Nanobody swaps against a BFN domain-containing protein

The target is a BFN domain-containing protein from Actinomycetota.

Target sequence: MIQVEIVGVRIEMPSNQPLVLLKEQLGERHIPIWIGASEATAIALAEQGVVPPRPLTHDLLCGVVAALGHRIVRVNLTKVEDGVFFAELVFDDGTTVGSRASDAIAVAQRADCSIWAAEALVEEAGVLIADHDDDAETTDADAEAKERQVRQFREFLNDVEPEDFDK

Starting nanobody, numbered sequentially rather than by an antibody scheme: EVQLVESGGGLVQPGRSLTLSCAASGFTSKITTMGWYRQAPGKQRELVAAILGLSIYYADSVKGRFTISRDNAKNSIYLQMNSLRPEDTALYYCAASPFLIDSKKYWGQGTQVTVSS

This is the structural model for those sequences.
Amino acid sequence: MIQVEIVGVRIEMPSNQPLVLLKEQLGERHIPIWIGASEATAIALAEQGVVPPRPLTHDLLCGVVAALGHRIVRVNLTKVEDGVFFAELVFDDGTTVGSRASDAIAVAQRADCSIWAAEALVEEAGVLIADHDDDAETTDADAEAKERQVRQFREFLNDVEPEDFDK
Amino acid sequence: EVQLVESGGGLVQPGRSLTLSCAASGFTSKITTMGWYRQAPGKQRELVAAILGLSIYYADSVKGRFTISRDNAKNSIYLQMNSLRPEDTALYYCAASPFLIDSKKYWGQGTQVTVSS
Repeated sequence: MIQVEIVGVRIEMPSNQPLVLLKEQLGERHIPIWIGASEATAIALAEQGVVPPRPLTHDLLCGVVAALGHRIVRVNLTKVEDGVFFAELVFDDGTTVGSRASDAIAVAQRADCSIWAAEALVEEAGVLIADHDDDAETTDADAEAKERQVRQFREFLNDVEPEDFDK
Repeated sequence: EVQLVESGGGLVQPGRSLTLSCAASGFTSKITTMGWYRQAPGKQRELVAAILGLSIYYADSVKGRFTISRDNAKNSIYLQMNSLRPEDTALYYCAASPFLIDSKKYWGQGTQVTVSS
């Protein structure tokens, strides 16, 4: 098992189809995963430190686990089959529950637990991003690209209807 | 120079199958989203399917009928289109977008798919 971290959510334009990018904590490989709009919103809110006034679905899930006297202690990405990523939630009593990767990532953020990936999954799905030398400068174009991604994601969030969050 | 070359379009009867191919060359980035878009007359170009690494996306209108695949050795992607319908008639474009470089997409010239009896 290899520990991974969330790099962020990216939006494919013009379709507005989100993906989440994970990275090896102690390596250079990245794992891109296409995700749904609601899961992308949940992941992005947690990454931005936004706490909604009412619990969203992933917050509620963690609350139910805690109300039953248990805790989610880690999340594992277990395999990829035909472009679909599989995950599991691991509980403090050793119980495991299967999950979509997107939900498991959103849950891990709220449970404040580590995300792990099977070595075989990282070997198959992992990609190397950085091709720049250390002396490569951050260009104005790179900075503008990052700002555009943030703006595009902000616009995507604004298209999500408020009723999805229960006023 | 980045180049995308599509092939495999044509005229087919409803219910039949067709395979589109796209060969890519000239990319310097190791990470590239590749995909298929289509544009019917009088409509906006829409995403049909995309692949990034092993992660795959399909539009709802084609899910279960179309399959995207990638051959890294040939630097190519494919679109297997099964159970074709008249509404799948469109100009199909291969597209590629280097990850972490802003929204710049490279487009092929397109290949026509016509589904009619």

Every structure and binding outcome here is computed, and none has been measured.

1. The first candidate is K30R/L54A. In the binder, K30 of CDR1 has no lasting contact with the target, while L54 of CDR2 rests against target V80, E124 and A125. With both swaps in place, the binder is predicted to outperform the starting design, and it becomes the best design so far. A54 keeps the leucine's partners, R30 grazes target D131, and binder I56 gains a backbone-to-backbone hydrogen bond with target G83. The smaller alanine may let CDR2 settle closer, though either swap could be responsible.

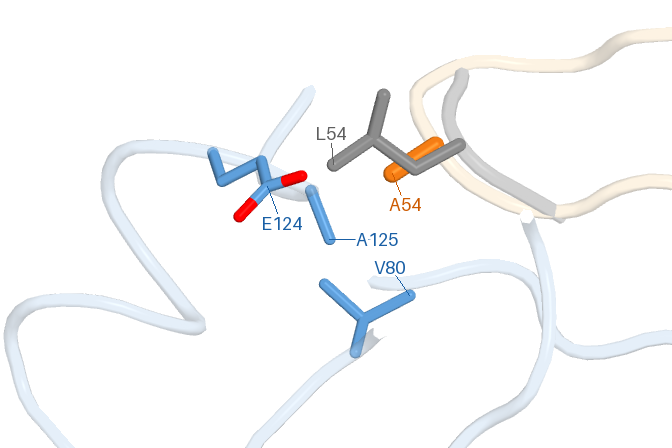
L54A beside target V80, E124 and A125, with the old side chain gray, the new one orange and target residues blue. Each close-up shows one of several predicted models, with close polar atoms joined by dashes; the text follows the consensus of the predictions, so the two can differ.

2. S55F replaces a CDR2 serine that hydrogen-bonds to the backbone of target P32 and W34 and lies against target F85. All told, this variant is predicted to bind far more weakly than the best design so far, and S55 stays. No reliable bound arrangement emerges. Phenylalanine has no hydroxyl for hydrogen bonding, and its ring is probably too large to fit so near the target's backbone.

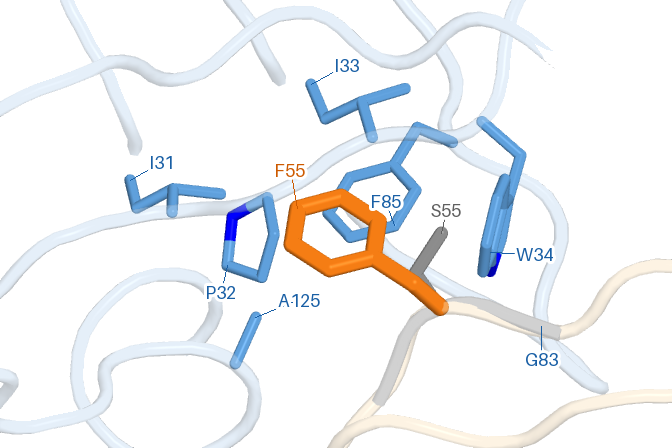
S55F overlaid on the earlier design's pose, near target P32, W34 and F85.

3. I31G removes a CDR1 side chain that leans on target V127. Computationally, the candidate binds comparably to the best design so far, and the swap is not kept. G31 only brushes target V127 and L128. Binder R30 gains hydrogen bonds to the backbone of target E123, E124 and G126, while binder I56 loses its bond to target G83. These gains and losses may roughly cancel.

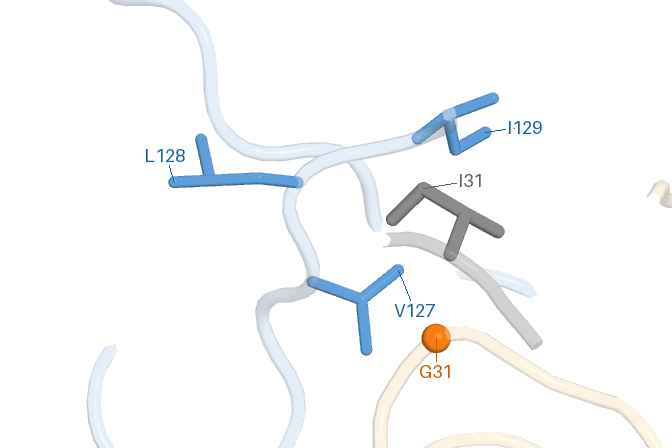
I31G with target V127, L128 and I129.

4. S55D returns to the binder serine that bonds to the backbone of target P32 and W34. Following this swap, the binder is expected to bind far more weakly, so serine is retained. The complex cannot be modelled with confidence. Aspartate is much smaller than phenylalanine, but it is charged, costly to bury and normally unable to donate a hydrogen bond. Both replacements suggest that this spot suits a small, neutral hydroxyl group.

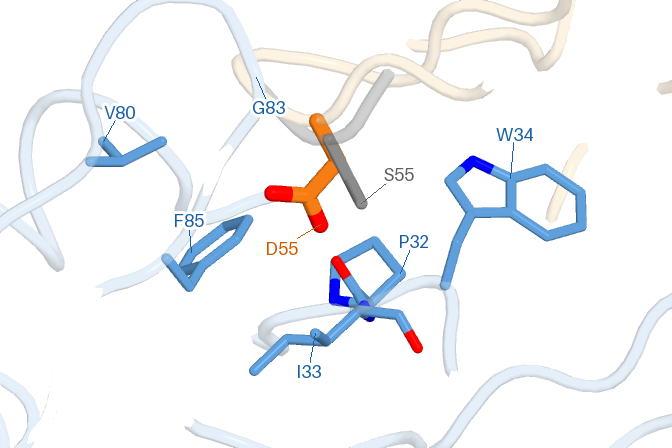
S55D overlaid on the earlier design's pose, among target P32, I33, W34 and F85.

5. L52R/I101Q changes binder L52, which sits against target P32, and I101 in CDR3, which has no consistent partner. The predicted effect on binding is strongly unfavorable, and neither swap is carried forward. There is no trustworthy pose from which to read new contacts. Putting a long, charged arginine at a nonpolar contact is a plausible cause, although the glutamine may contribute.

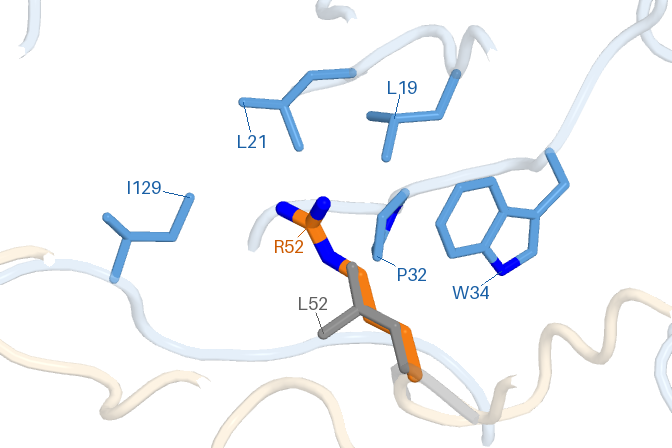
L52R overlaid on the earlier design's pose, near target L19, L21, P32 and W34.

6. A54W/S103E alters the binder alanine beside target V80, E124 and A125, along with a CDR3 serine that makes no regular contact. With these swaps in place, the binder is predicted to fall far short of the best design so far and is set aside. Its placement on the target is uncertain. Tryptophan may overfill the space that alanine occupies, but its effect cannot be separated from that of the new negative charge.

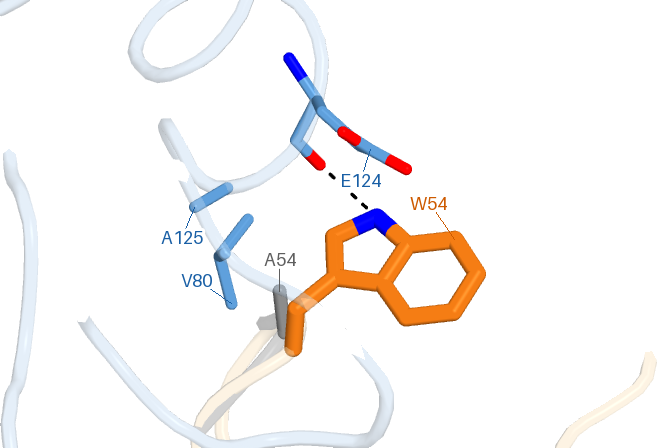
A54W with target V80, E124 and A125.

7. L52D/I101L revisits the binder leucine on target P32 and the CDR3 isoleucine that lacks a stable contact. All told, the variant is predicted to bind much more weakly, and it is dropped. Again no dependable complex emerges. Isoleucine to leucine is a mild change, so suspicion falls on D52. Charges of both signs have now accompanied large losses at position 52, suggesting a need for a hydrophobic side chain, though neither was tested alone.

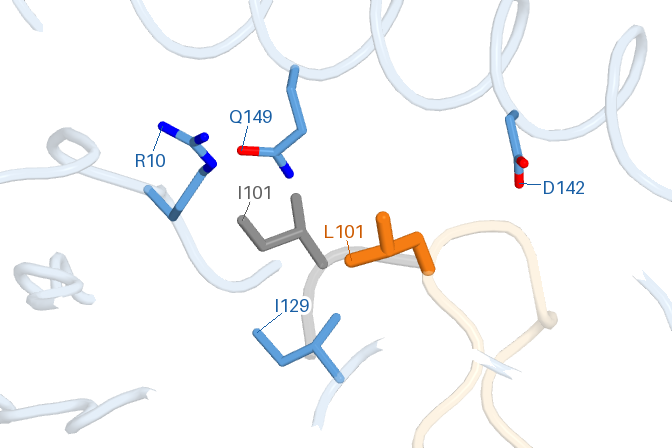
I101L overlaid on the earlier design's pose, with target R10, I129, D142 and Q149.

8. S103G/K105V changes CDR3, where S103 has no steady partner and K105 forms a salt bridge with target E12. Computationally, this candidate binds far more favorably and becomes the best design so far. V105 rests on target P14, and G103 just reaches target R148. In the binder's framework, W107 now also meets P14, while Y37 trades its hydrogen bond to target E12 for one to the backbone of target S15 and settles against that residue. Nonpolar packing around the proline may be worth more than the salt bridge, whose charges must shed water to pair. Glycine could also help the loop bend, so the credit belongs to the pair.

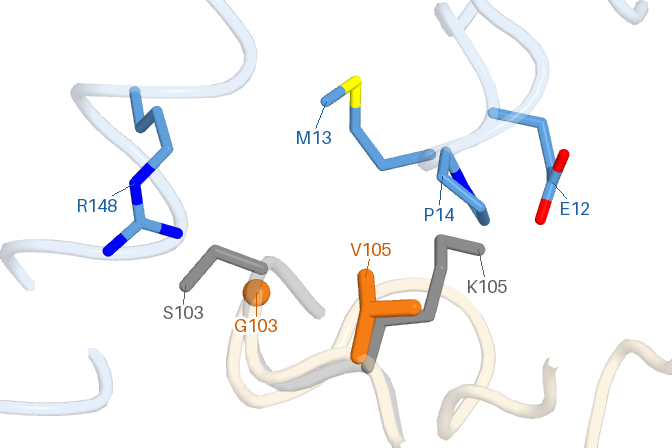
S103G/K105V with target E12, M13, P14 and R148.

9. A50Y/A54W enlarges two CDR2 alanines, A50 against target W34 and A54 against target V80, E124 and A125. Following these swaps, predicted binding is far weaker, and both alanines stay. The binder finds no convincing position on the target. Crowding is the likely reason, since both new side chains are bulky aromatics. W54 has now appeared in two large losses, so this result says little about Y50 alone.

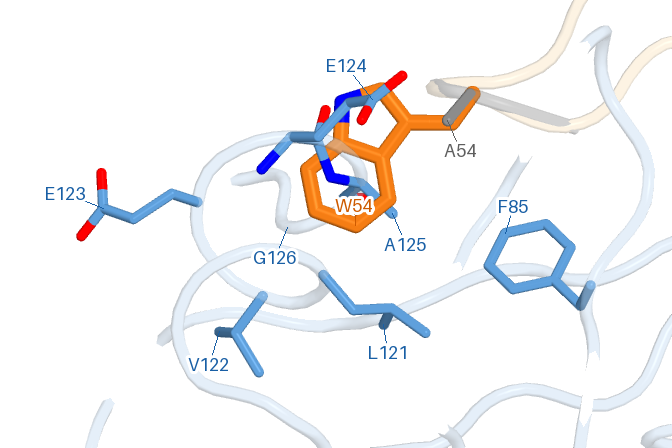
A54W overlaid on the earlier design's pose, near target F85, L121, E124 and A125.

10. R30T/I51W replaces binder R30, currently against target A130, and binder I51, which grazes target W34. The computed effect on binding is strongly unfavorable, and the candidate is discarded. T30 holds no lasting contact, and W51 still only grazes W34. The binder shifts on the target, and its Y57 loses a hydrogen bond to target Q17. The tryptophan's bulk may distort CDR2, or losing the arginine may loosen CDR1.

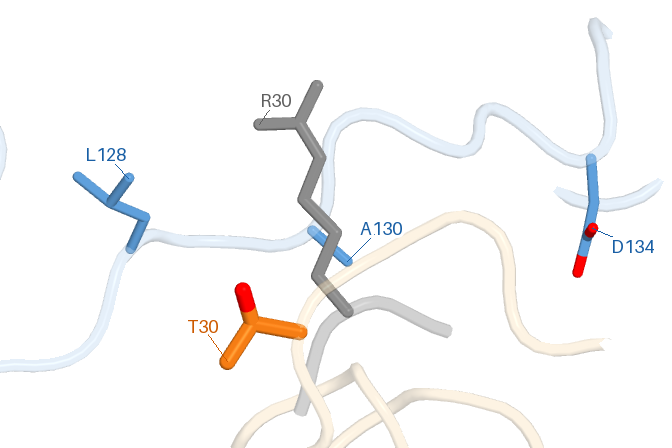
R30T with target L128, A130 and D134.

11. I51A/I101K changes two binder isoleucines that make only glancing contact, I51 with target W34 and I101 with target A145. With both swaps in place, the binder is predicted to underperform the best design so far, so the isoleucines remain. Neither new residue touches the target consistently. Such faint contacts do not explain the loss well, and the isoleucines may instead help shape their own loops.

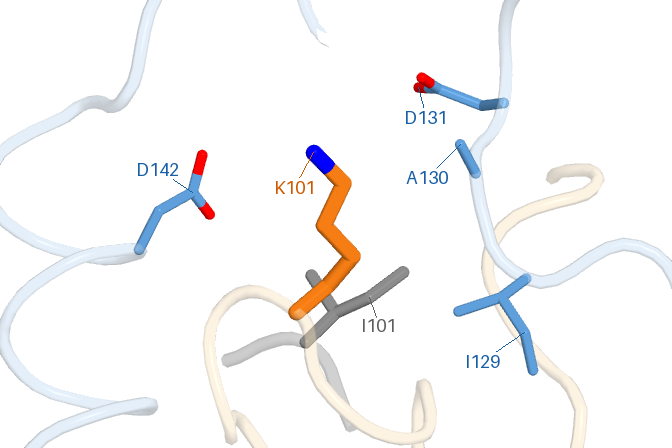
I101K with target I129, A130, D131 and D142.

12. I31A/Y57N shrinks binder I31, which lies on target V127 and I129, and binder Y57, which rests against target Q17 and W34 and hydrogen-bonds to Q17. All told, the variant is predicted to bind more strongly, and it becomes the best design so far. A31 keeps the V127 contact, and N57 keeps W34 but gives up Q17. Binder R30 gains hydrogen bonds to the backbone of target E124 and G126. Similar bonds appeared with I31G, so a small residue at 31 probably lets the arginine reach that backbone. Glycine brought no net gain, however, and the benefit here could come from alanine's packing, from N57 or from both.

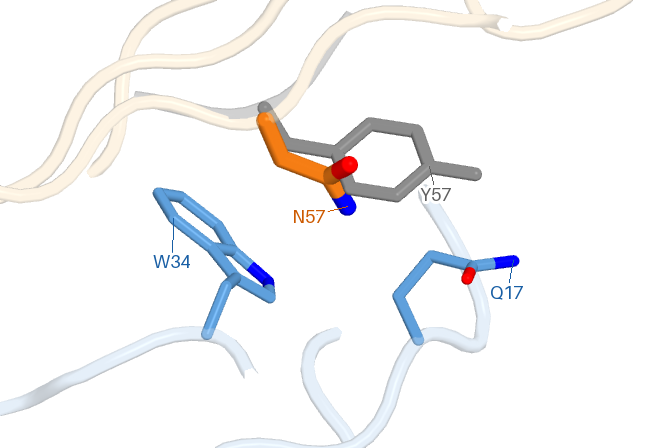
Y57N with target Q17 and W34.

13. D102K/V105I reverses the charge of binder D102, which brushes target A145 and R148, and slightly enlarges binder V105 on target P14. Computationally, the candidate binds about as well as the best design so far, which stays unchanged. K102 lightly touches target H132 and D142, while I105 meets target M13 and P14. Unless opposing effects cancel, the charge at 102 seems to matter little, and either branched hydrophobic residue serves at 105.

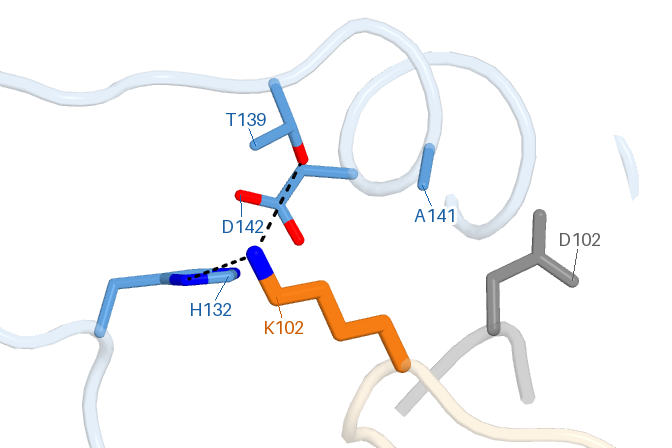
D102K near target H132, T139, A141 and D142, with the old binder overlaid on the new pose.

14. I56Q/D102W replaces binder I56, which lies against target G83, and the binder aspartate that skims target A145 and R148. Following these swaps, the binder is expected to bind more weakly, and neither is kept. Q56 still meets G83, W102 rests on A145, and binder I101 gains contact with target R10. However, binder S97 loses its hydrogen bond to the backbone of target M13, and binder F99 leaves target L19 and L21. The tryptophan may draw CDR3 away from more useful contacts, though the polar glutamine could also carry a cost.

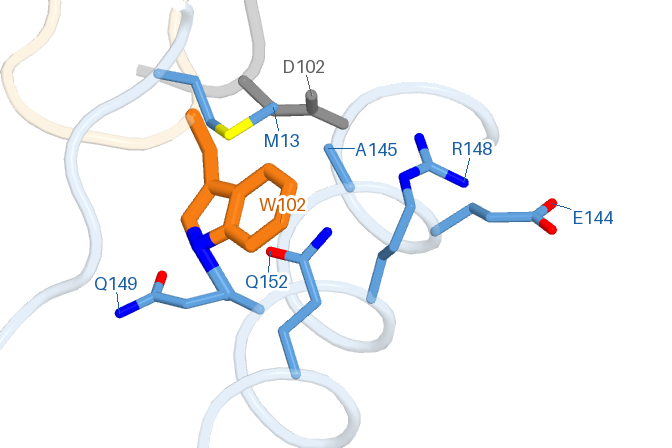
D102W with target M13, A145, R148 and Q149.

15. A54V/I56V changes CDR2, where A54 touches target V80, E124 and A125 and I56 touches target G83. The predicted effect on binding is unfavorable, and the pair is not adopted. Both valines keep those partners. Binder S55 gains a hydrogen bond to the backbone of target P32 but loses its packing against target W34, and binder A31 parts from target V127. Even modest bulk at 54 may change how the binder sits, in line with the leucine and tryptophan results, although V56 may share the blame.

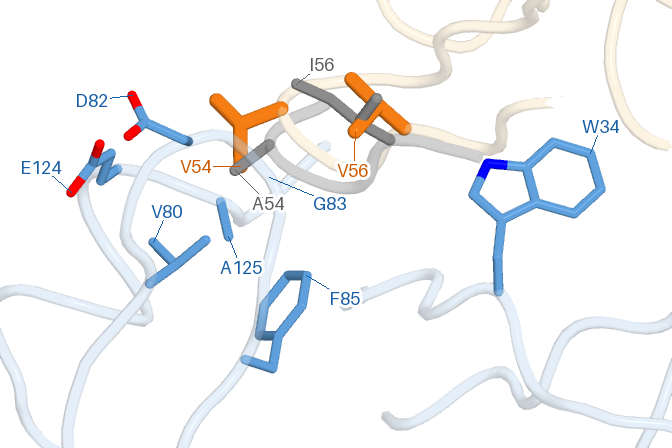
A54V/I56V with target W34, V80, G83, E124 and A125.

16. T33D replaces a CDR1 threonine nestled against target E12 and W34. With this swap in place, the binder is predicted to do far worse than the best design so far, and T33 stays. No credible bound structure is obtained. Aspartate would put a negative charge beside that of E12 and remove a methyl group useful for packing, so repulsion and poorer fit are likely causes.

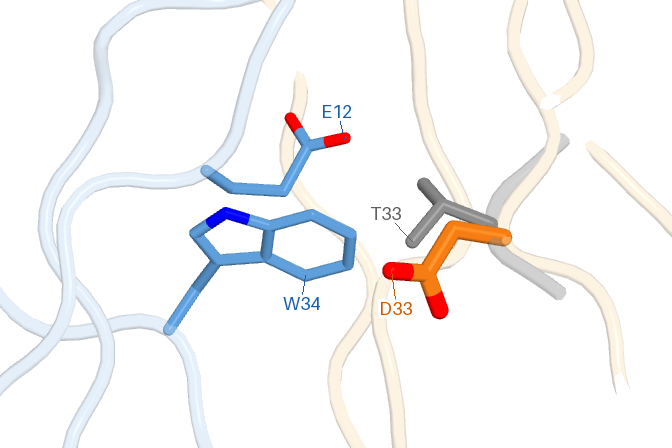
T33D overlaid on the earlier design's pose, beside target E12 and W34.

17. P98R replaces a CDR3 proline that has no persistent contact with the target. All told, the variant is predicted to bind more strongly and becomes the best design so far. R98 has no persistent contact either, but its neighbors rearrange. Binder S97 gains a hydrogen bond to target E12, and binder F99 moves from target L19 and L21 onto target I11. The backbone of binder S55 also gains a hydrogen bond to target W34. The benefit looks indirect, perhaps because removing proline's rigid ring frees the loop to fit better.

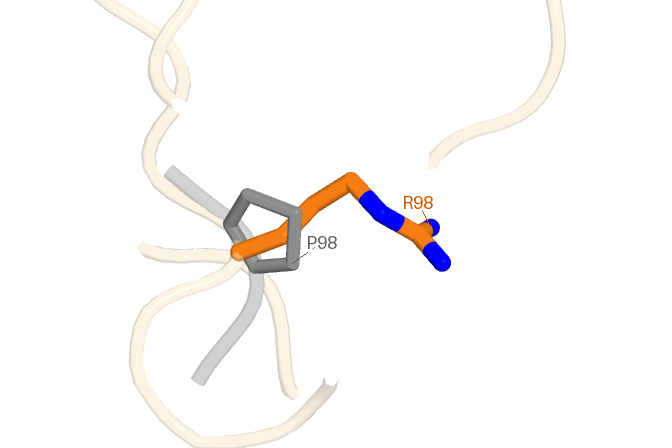
P98R, with no target residue near enough to be drawn.

18. S97F/L100F changes binder S97, which hydrogen-bonds to target E12 and the backbone of target M13, and binder L100, which lies against target L21 and I129. Computationally, the candidate binds far less favorably than the best design so far and is rejected. F97 touches E12 and M13 without hydrogen bonding, and F100 keeps the leucine's partners. The backbone of binder D102 gains a bond to target R148, and binder V105 reaches M13. Meanwhile, binder R30 and F99 lose contact with target V127 and I11 respectively, and the backbone of binder S55 loses its bond to target W34. Lost polar contacts and added bulk probably outweigh the gains, though the swaps cannot be judged separately.

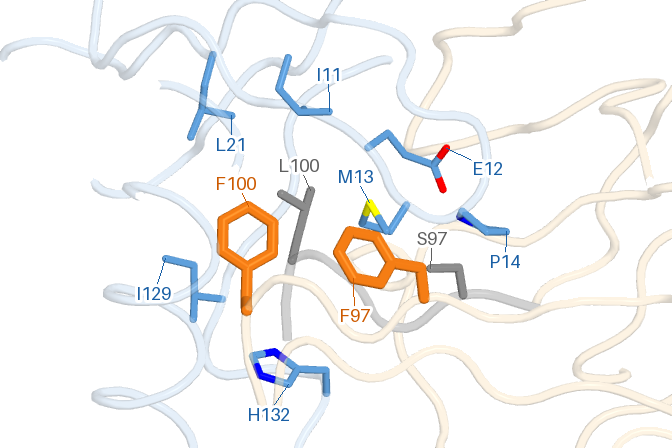
S97F/L100F with target E12, M13, L21 and I129.

The best design overall is candidate 17, which carries K30R/I31A/L54A/Y57N/P98R/S103G/K105V. It is predicted to bind far more strongly than the starting nanobody, and its interface is modelled with confidence.

Final sequence: EVQLVESGGGLVQPGRSLTLSCAASGFTSRATTMGWYRQAPGKQRELVAAILGASINYADSVKGRFTISRDNAKNSIYLQMNSLRPEDTALYYCAASRFLIDGKVYWGQGTQVTVSS

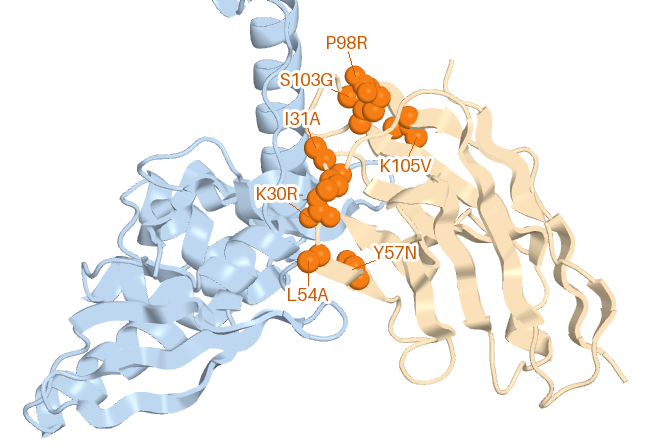
The whole final complex, with the target pale blue, the binder pale orange and side chains that differ from the start as orange spheres.

Against this target, the predictions favor a close-fitting CDR2. That means a small A54 against target V80, E124 and A125, a hydrophobic L52 on target P32 and W34, and a serine at 55 that bonds to the target's backbone. Binder I56 pairs its backbone with target G83, and a compact N57 is enough to contact target W34.

In CDR1, they favor a long R30 reaching the backbone of target E124 and G126, a small A31 on target V127 and I129, and a neutral T33 bonding to target E12. In CDR3, S97 supplies a hydroxyl near target E12 and M13, F99 covers target R10 through M13, and L100 meets target L21 and I129. Arginine is preferred to proline at binder position 98, despite making no steady contact. Target P14 suits a nonpolar surround, formed by valine or isoleucine at binder position 105 together with framework Y37 and W107.

The predictions argue most directly against aspartate at binder positions 33 and 55 and phenylalanine at 55, since each was tested alone. Paired swaps also caution against charge at 52, bulk at 54, replacing I51, and aromatic rings at 97 and 100 together. Throughout, they tend to favor side chains that leave room for hydrogen bonds to the target's backbone over those that simply add bulk.